# A nanobody against a polymerase nucleotidyl transferase domain

The target is a polymerase nucleotidyl transferase domain-containing protein from Betaproteobacteria, and the sequence used may be just one domain of it. The site lies where residues from the two ends of its chain come together.

Target sequence: MGTLDTLHSKRKEILDTAARHGARNVRVFGSVARGSDTDESDIDLLVEFEPDRSLYDLVGLQLDIESLLGRRADVVTEGSLSTYLRERVLAEAFPL

Starting nanobody: EVQLVESGGGLVQAGGSLRLSCVASGITVANGDYAWYRQPPGNERDWVATIAKRGTHYADSVKGRFTVSRDNAKNTLYLQMNSLEPEDTATYYCWDDKEDIWGQGTLVTVSS

In silico complex, binder last:
Amino acid sequence: MGTLDTLHSKRKEILDTAARHGARNVRVFGSVARGSDTDESDIDLLVEFEPDRSLYDLVGLQLDIESLLGRRADVVTEGSLSTYLRERVLAEAFPL
Amino acid sequence: EVQLVESGGGLVQAGGSLRLSCVASGITVANGDYAWYRQPPGNERDWVATIAKRGTHYADSVKGRFTVSRDNAKNTLYLQMNSLEPEDTATYYCWDDKEDIWGQGTLVTVSS
């Protein structure tokens, strides 16, 4: 079962976890979105946090997602991306 | 009111083809992210394909056999299903990301 299949099989759990941390608009990007991932690839997620959320929420979400999936995850926001990466990430990202 | 209506399901023999339609109203499909899901009898709803603003993505079980597309003039999404297998038997649903709504589904039965 491929990585996208796995993510979608756990879609409800992922979205519920994000909501508990004040995150919404969960999108997949990176090697998984491009179809070039391996079982060892990180899971790259782009999220949008409510205005009153902090770095603790981002780290907490990342750790909870890693626990849920049993794989490394990188959780980012649009504002945390460099200008160069932002354009590429937004172009390839799609909703979970 | 925003609605999605699936159609095009039916009975088909293994190896056959069907094209499903999802007509949207109250929203424009051209600039949205949409997905097809299916629910096999007695099972949970499984992801099939996503058509995003940029690009399409498929479950491993349907890659190379199914193609998702949109017709902006008809405000309709399509799922072209080729080389159908009995395991493809399910009720197929389309899903809109922005409104988080589902259609009522269309039944596809693939006989051997």
């Amino acid at each position: 079962m491929g990585t996208l299949d796995t993510l979608h099989s756990k879609r409800k759990e992922i979205l519920d976890t994000a909501a508990r941390h004040g995150a919404r608009n969960v999108r997949v990007f990176g090697s998984v979105a491009r179809g070039s991932d391996t079982d060892e690839s990180d899971i790259d997620l782009l999220v949008e946090f409510e205005p009153d959320r902090s770095l603790y929420d981002l780290v907490g979400l990342q750790l909870d997602i890693e626990s849920l999936l049993g794989r490394r995850a990188d959780v980012v926001t649009e504002g945390s991306l460099s200008t160069y990466l932002r354009e590429r990430v937004l172009a390839e990202a799609f909703p979970l | 009111e925003v609605q999605l209506v699936e159609s095009g399901g039916g009975l088909v023999q293994a190896g056959g083809s069907l094209r499903l339609s999802c007509v949207a109203s109250g929203i424009t499909v051209a600039n949205g992210d949409y997905a097809w899901y299916r629910q096999p009898p007695g099972n949970e709803r499984d992801w099939v394909a996503t058509i995003a603003k940029r690009g399409t993505h498929y479950a491993d079980s349907v890659k190379g056999r199914f193609t998702v597309s949109r017709d902006n003039a008809k405000n309709t999404l399509y799922l072209q299903m080729n080389s159908l297998e009995p395991e493809d038997t399910a009720t197929y649903y389309c899903w809109d990301d922005k409104e988080d709504i589902w259609g009522q589904g269309t039944l596809v039965t693939v006989s051997s």

All structures and shifts in binding described here come from computation, not experiment. Residues are numbered sequentially along each chain, without an antibody numbering scheme.

At the start, the nanobody's framework residue W47 rests on target L4 and H8, while its D60 hydrogen-bonds to target G2 and D5. In CDR2, R54 meets target A91, and H57 meets L4 and F94. D33 of CDR1 and D97 of CDR3 lie against target P95, and the nanobody's W95 against R11. Each mutant is built on, and compared with, the best design so far, called the baseline.

## CDR1 and CDR2

What happens when the nanobody takes D33I and R54F?

Together they are predicted to weaken binding sharply. D33 lies against target P95 and R54 against A91, but with hydrophobic side chains at both positions the nanobody cannot be placed reliably. There are no new contacts to read, so neither change can be singled out. The starting design remains the baseline.

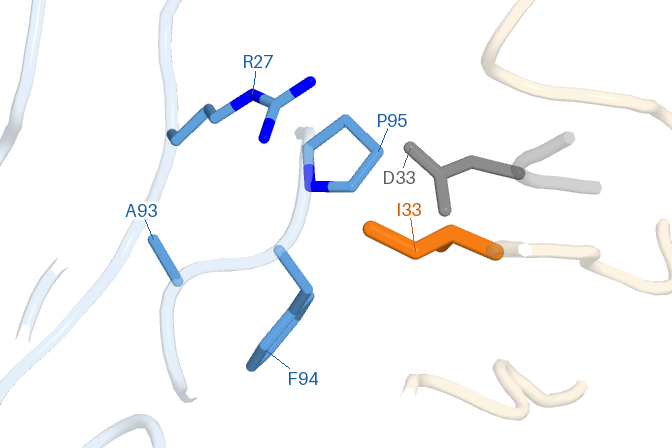
D33I near target R27, F94 and P95, with the old side chain gray, the new one orange and target residues blue. Each close-up shows one of several predicted models, with close polar atoms joined by dashes; the description keeps to bonds found in a majority of the models.

How does T50H fare alongside R54V?

This mutant comes out behind in the prediction. Where T50 only grazes target H8 and F94, histidine settles against F94, and the nanobody's H57 gains a hydrogen bond to the target's A33 backbone. The short valine, however, hardly reaches A91. The new contacts evidently do not make up for the cost, and both changes are dropped.

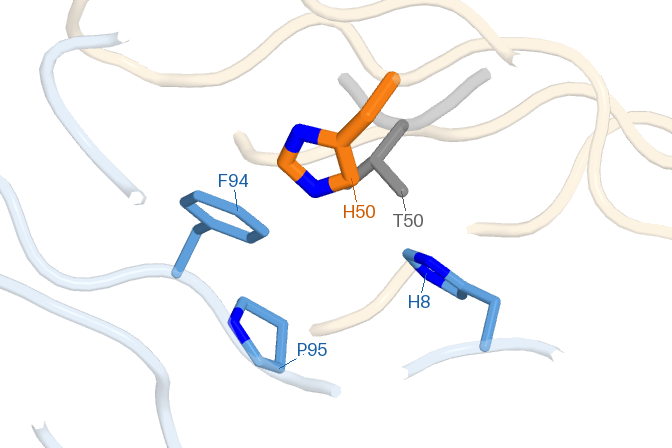
T50H with target H8, F94 and P95.

What do Y34H and R54I do together?

They are predicted to strengthen binding, and the mutant becomes the baseline. Nanobody position 34 has no lasting target contact as either residue. Isoleucine keeps arginine's contact with target A91, and a nonpolar side chain plausibly suits alanine's methyl group better. The nanobody's K53 also no longer sits close to the like-charged target R27. The credit belongs to the pair.

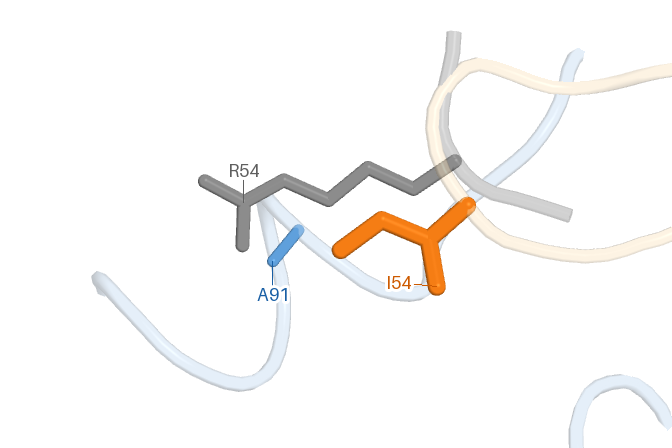
R54I beside target A91.

## CDR3 and the loops beside it

Where does A59Q with D97E lead?

The pair is predicted to be very damaging and is discarded. In the baseline, A59 brushes target D5 and D97 rests on P95, whereas the mutant has no dependable placement. Both side chains grow longer, so crowding is possible. Keeping the negative charge at 97 is not enough in this combination.

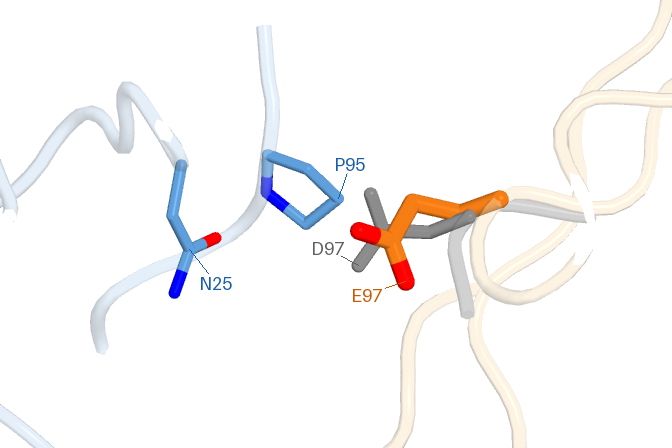
D97E with target N25 and P95.

What is the effect of I54L and D97Y?

The mutant underperforms badly in silico. The baseline's I54 touches target A91 and its D97 touches P95, but no credible complex emerges after the changes. Leucine only moves a branch, while tyrosine replaces a small acid with a large ring. The latter is the bolder change, though that does not establish it as the cause.

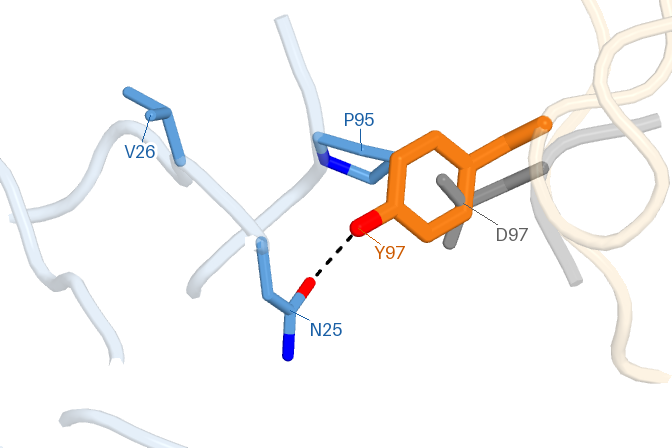
D97Y with target N25, V26 and P95.

What if D33W is combined with W95S?

The combination is predicted to be severely harmful. In this baseline, the nanobody's D33 and W95 both lie against target P95. The changes add a large ring on one side of that proline and remove one from another, and the way the proteins meet becomes uncertain. The two positions apparently cannot trade bulk in this way.

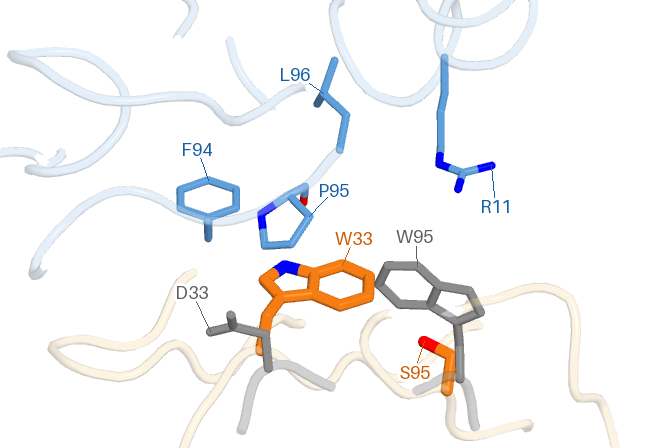
D33W and W95S with target R11, F94, P95 and L96.

## The tip of CDR2

How does the nanobody respond to I54V and G55Y?

This mutant comes out ahead in the prediction. Valine keeps isoleucine's contact with target A91 and also touches E92. Glycine 55 has no consistent partner, but tyrosine reaches target R34 and E92. An aromatic ring can lie along the long side chains of arginine and glutamate, so this added surface is a likely source of the gain, although the changes are not tested apart. The new baseline carries H34, V54 and Y55.

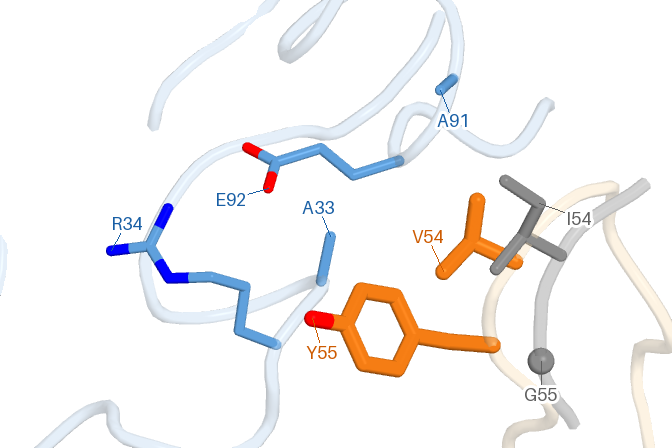
I54V and G55Y with target A33, R34, A91 and E92.

What about K53Y with V54L?

The pair is predicted to be harmless, with no clear gain, so the baseline stays. Tyrosine rests on target A91, which lysine only skims, and leucine covers A91 and E92 as valine does. Leucine can therefore fit at 54 in this setting, and more contact with A91 is not automatically rewarded.

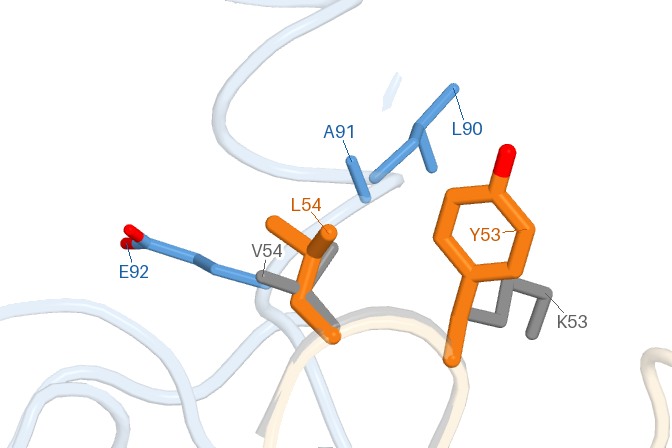
K53Y and V54L with target L90, A91 and E92.

## Around the target's C-terminal stretch

What follows from K53D and D97S?

The mutant underperforms in silico. Aspartate at 53 makes as little contact with target A91 as lysine does, and serine at 97 still meets P95. The nanobody's H57 gains the hydrogen bond to the target's A33 backbone, but its A52 leaves F94. That loss of nonpolar contact may contribute, as may the altered charges.

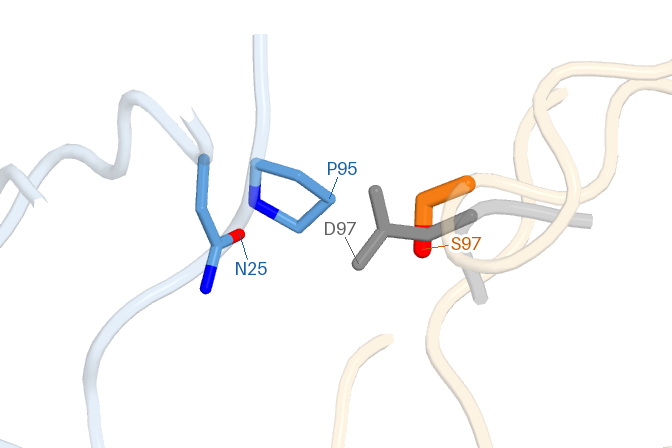
D97S with target N25 and P95.

How do D33Y and V54L compare with the baseline?

They come out far behind in the prediction. Tyrosine extends position 33's contact from target P95 to F94, and leucine retains A91 and E92. Again the nanobody's H57 bonds to the A33 backbone while its A52 loses F94. Since V54L is tolerated alongside K53Y, suspicion falls mainly on D33Y, whose ring may disturb the fit around F94.

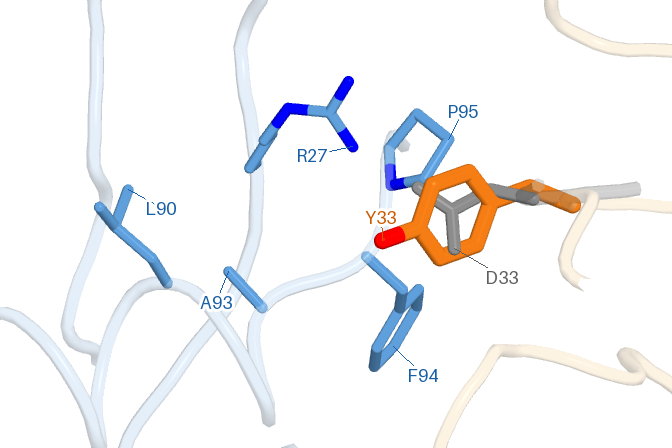
D33Y with target R27, L90, A93, F94 and P95.

What do T50W and D97T bring?

They are predicted to weaken binding greatly. In this baseline T50 sits against target F94 and D97 against P95, but the mutant finds no convincing position on the target. Tryptophan may be too large for a space that threonine already fills, though the change at 97 could share the blame.

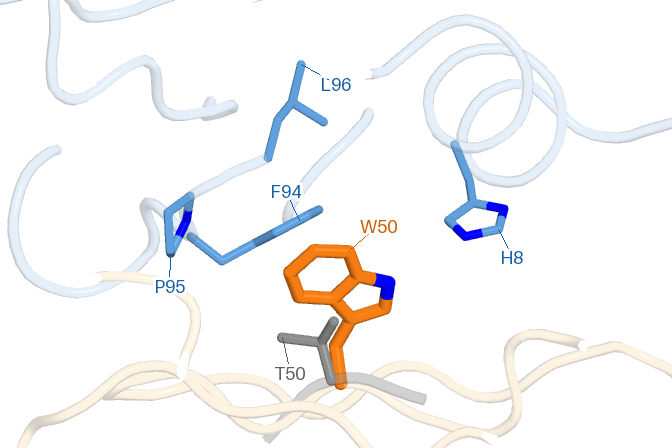
T50W with target H8, F94, P95 and L96.

## CDR3 with partners in CDR1 and CDR2

How does Y55R perform with D97Y?

The pair is predicted to be harmful. Arginine at 55 keeps tyrosine's contact with target R34, now bringing two positive charges together, and loses E92. Tyrosine at 97 reaches beyond P95 to L96, while the nanobody's W95 shifts from P95 to R11. Either the lost E92 contact or the rearranged CDR3 could account for the decline.

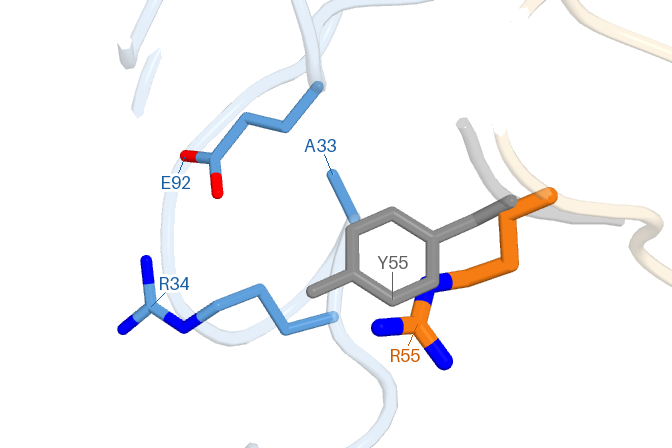
Y55R with target A33, R34 and E92.

What happens when D97Y is paired with K53L?

This mutant also comes out behind in the prediction. Leucine at 53 gives up lysine's faint contact with target A91. Tyrosine at 97 stays on P95, and the nanobody's W95 again moves from P95 to R11. Seeing the same shift with a different partner suggests that the change at 97 drives it.

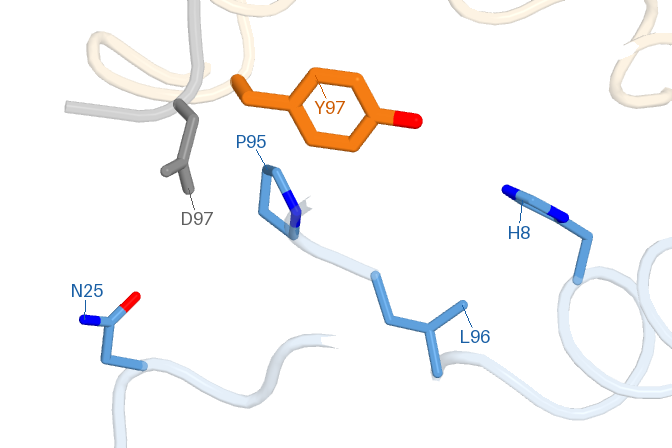
D97Y with target H8, N25, P95 and L96.

What is the result of D33N with D97I?

Binding is predicted to weaken. Both new residues touch target P95, as the aspartates do. The nanobody's W47 adds a contact with target D5, and its W95 once more trades P95 for R11. The mutant also sheds two negative charges, which may matter in a region near the target's positive R27.

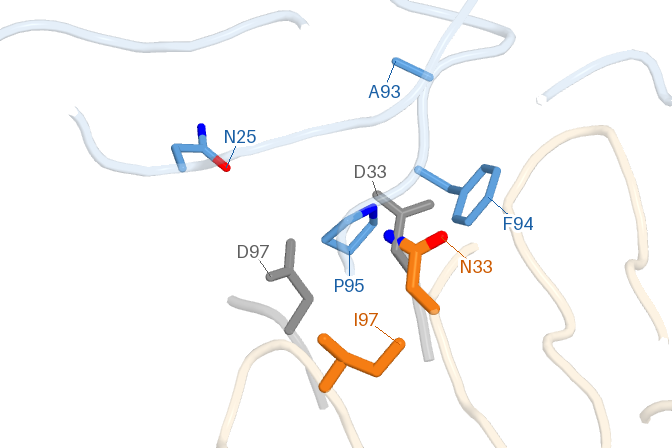
D33N and D97I with target N25, A93, F94 and P95.

How do phenylalanines fare, as Y55F and D97F?

They underperform in silico. F55 keeps tyrosine's contacts with target R34 and E92, F97 spreads from P95 to N25 and R27, and the nanobody's H57 bonds to the target's A33 backbone. These contacts do not explain the decline. The missing hydroxyl at 55 or the missing charge at 97 might.

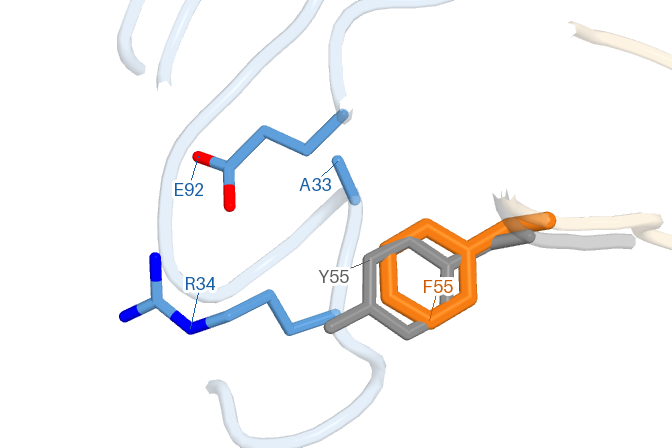
Y55F with target A33, R34 and E92.

What comes of V54F and D97K?

The prediction puts this mutant far behind. V54 lies on target A91 and E92, and D97 on P95, but the mutant yields no trustworthy complex. Phenylalanine may overfill position 54, and lysine reverses a charge in the neighborhood of target R27. Both explanations remain conjecture.

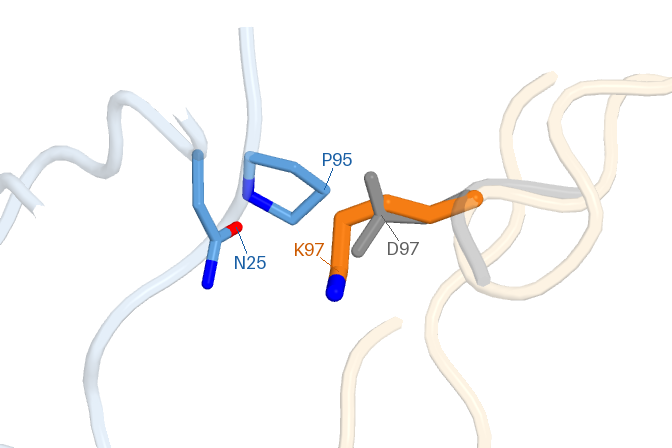
D97K with target N25 and P95, the mutant laid onto the earlier design's pose.

## The contacts at A91, E92, F94 and P95

What do D33N and Y55L do?

They are predicted to be highly damaging. Asparagine preserves aspartate's contact with target P95, but leucine at 55 touches only E92, losing tyrosine's contact with R34. D33N costs less when paired with D97I, which hints that the ring at 55 matters, though neither change is tested alone.

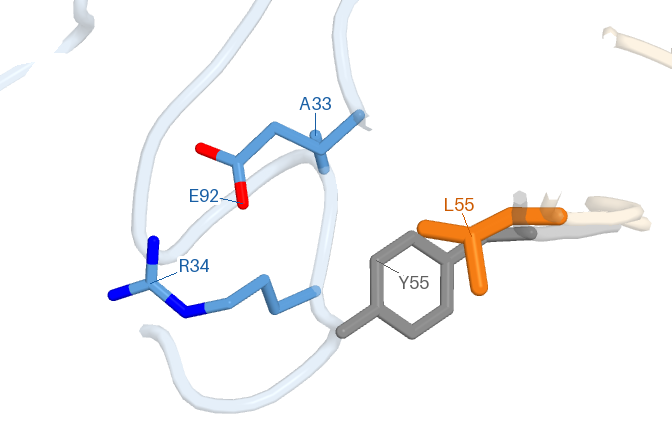
Y55L with target A33, R34 and E92.

Where do V54G and D97V leave the design?

The mutant underperforms by a wide margin in silico. Glycine removes the side chain that meets target A91 and E92 and may loosen CDR2, while valine replaces the acid beside P95. With no reliable placement for the mutant, the contacts cannot show which change matters more.

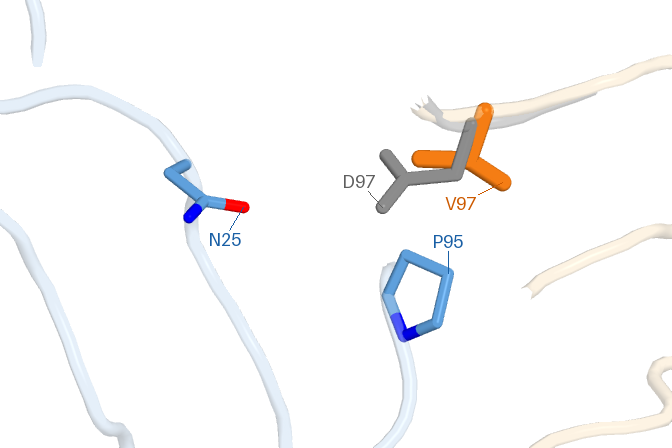
D97V with target N25 and P95.

How does T50Y fare with K53R?

The pair is predicted to weaken binding substantially. In the baseline T50 rests on target F94 and K53 just grazes A91, while the mutant's position is unresolved. Arginine keeps lysine's charge at a marginal contact, so the ring at 50 is the likelier problem, in keeping with the histidine and tryptophan mutants.

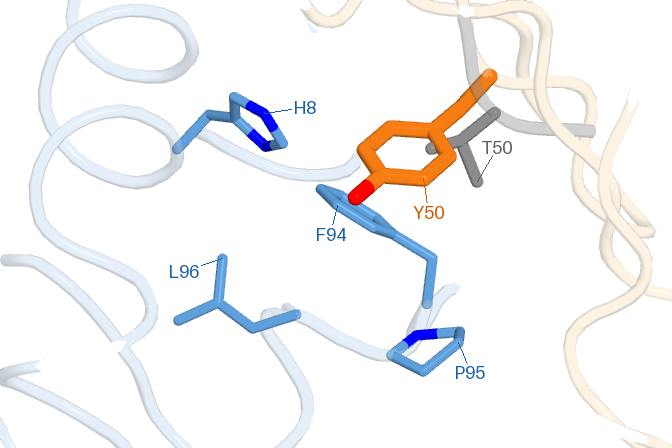
T50Y with target H8, F94, P95 and L96.

## What this target wants

The best design is the baseline reached with I54V and G55Y, which differs from the start by Y34H, R54V and G55Y. It comes out far ahead of the starting nanobody in the prediction, with a confidently modelled interface.

Final nanobody: EVQLVESGGGLVQAGGSLRLSCVASGITVANGDHAWYRQPPGNERDWVATIAKVYTHYADSVKGRFTVSRDNAKNTLYLQMNSLEPEDTATYYCWDDKEDIWGQGTLVTVSS

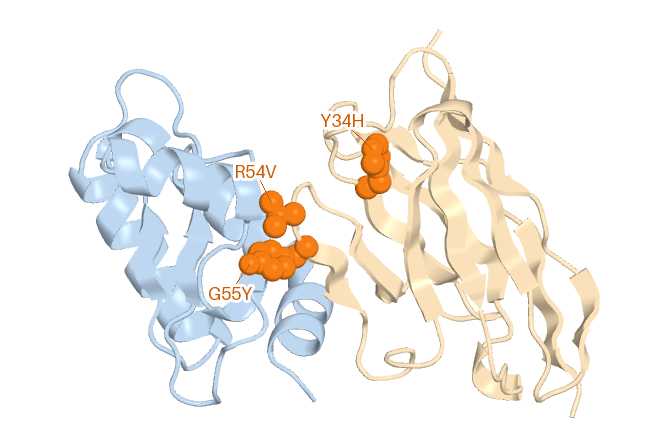
The whole final complex, with the target pale blue, the nanobody pale orange and side chains that differ from the start as orange spheres.

The predictions favor a medium-sized aliphatic side chain at nanobody position 54, against target A91 and E92, together with tyrosine at 55 spanning R34 and E92. Mutants with phenylalanine or glycine at 54, or with arginine, leucine or phenylalanine at 55, all fall behind. H34 is carried along without a steady contact of its own.

Around target F94, the predictions favor keeping the small T50 and A52 and avoiding rings at 50. At target P95, they favor the nanobody's W95 with aspartates at both 33 and 97. Every mutant replacing either aspartate does worse, even when it adds contacts, although each carries a second change.

The rest of the modelled interface is never varied: W47 on target L4 and H8, H57 on L4, A33 and F94, and D60 hydrogen-bonded to G2 and D5 despite sharing D5's charge. Overall, the predictions favor extending CDR2 toward R34 and E92 while avoiding added bulk around F94 and P95.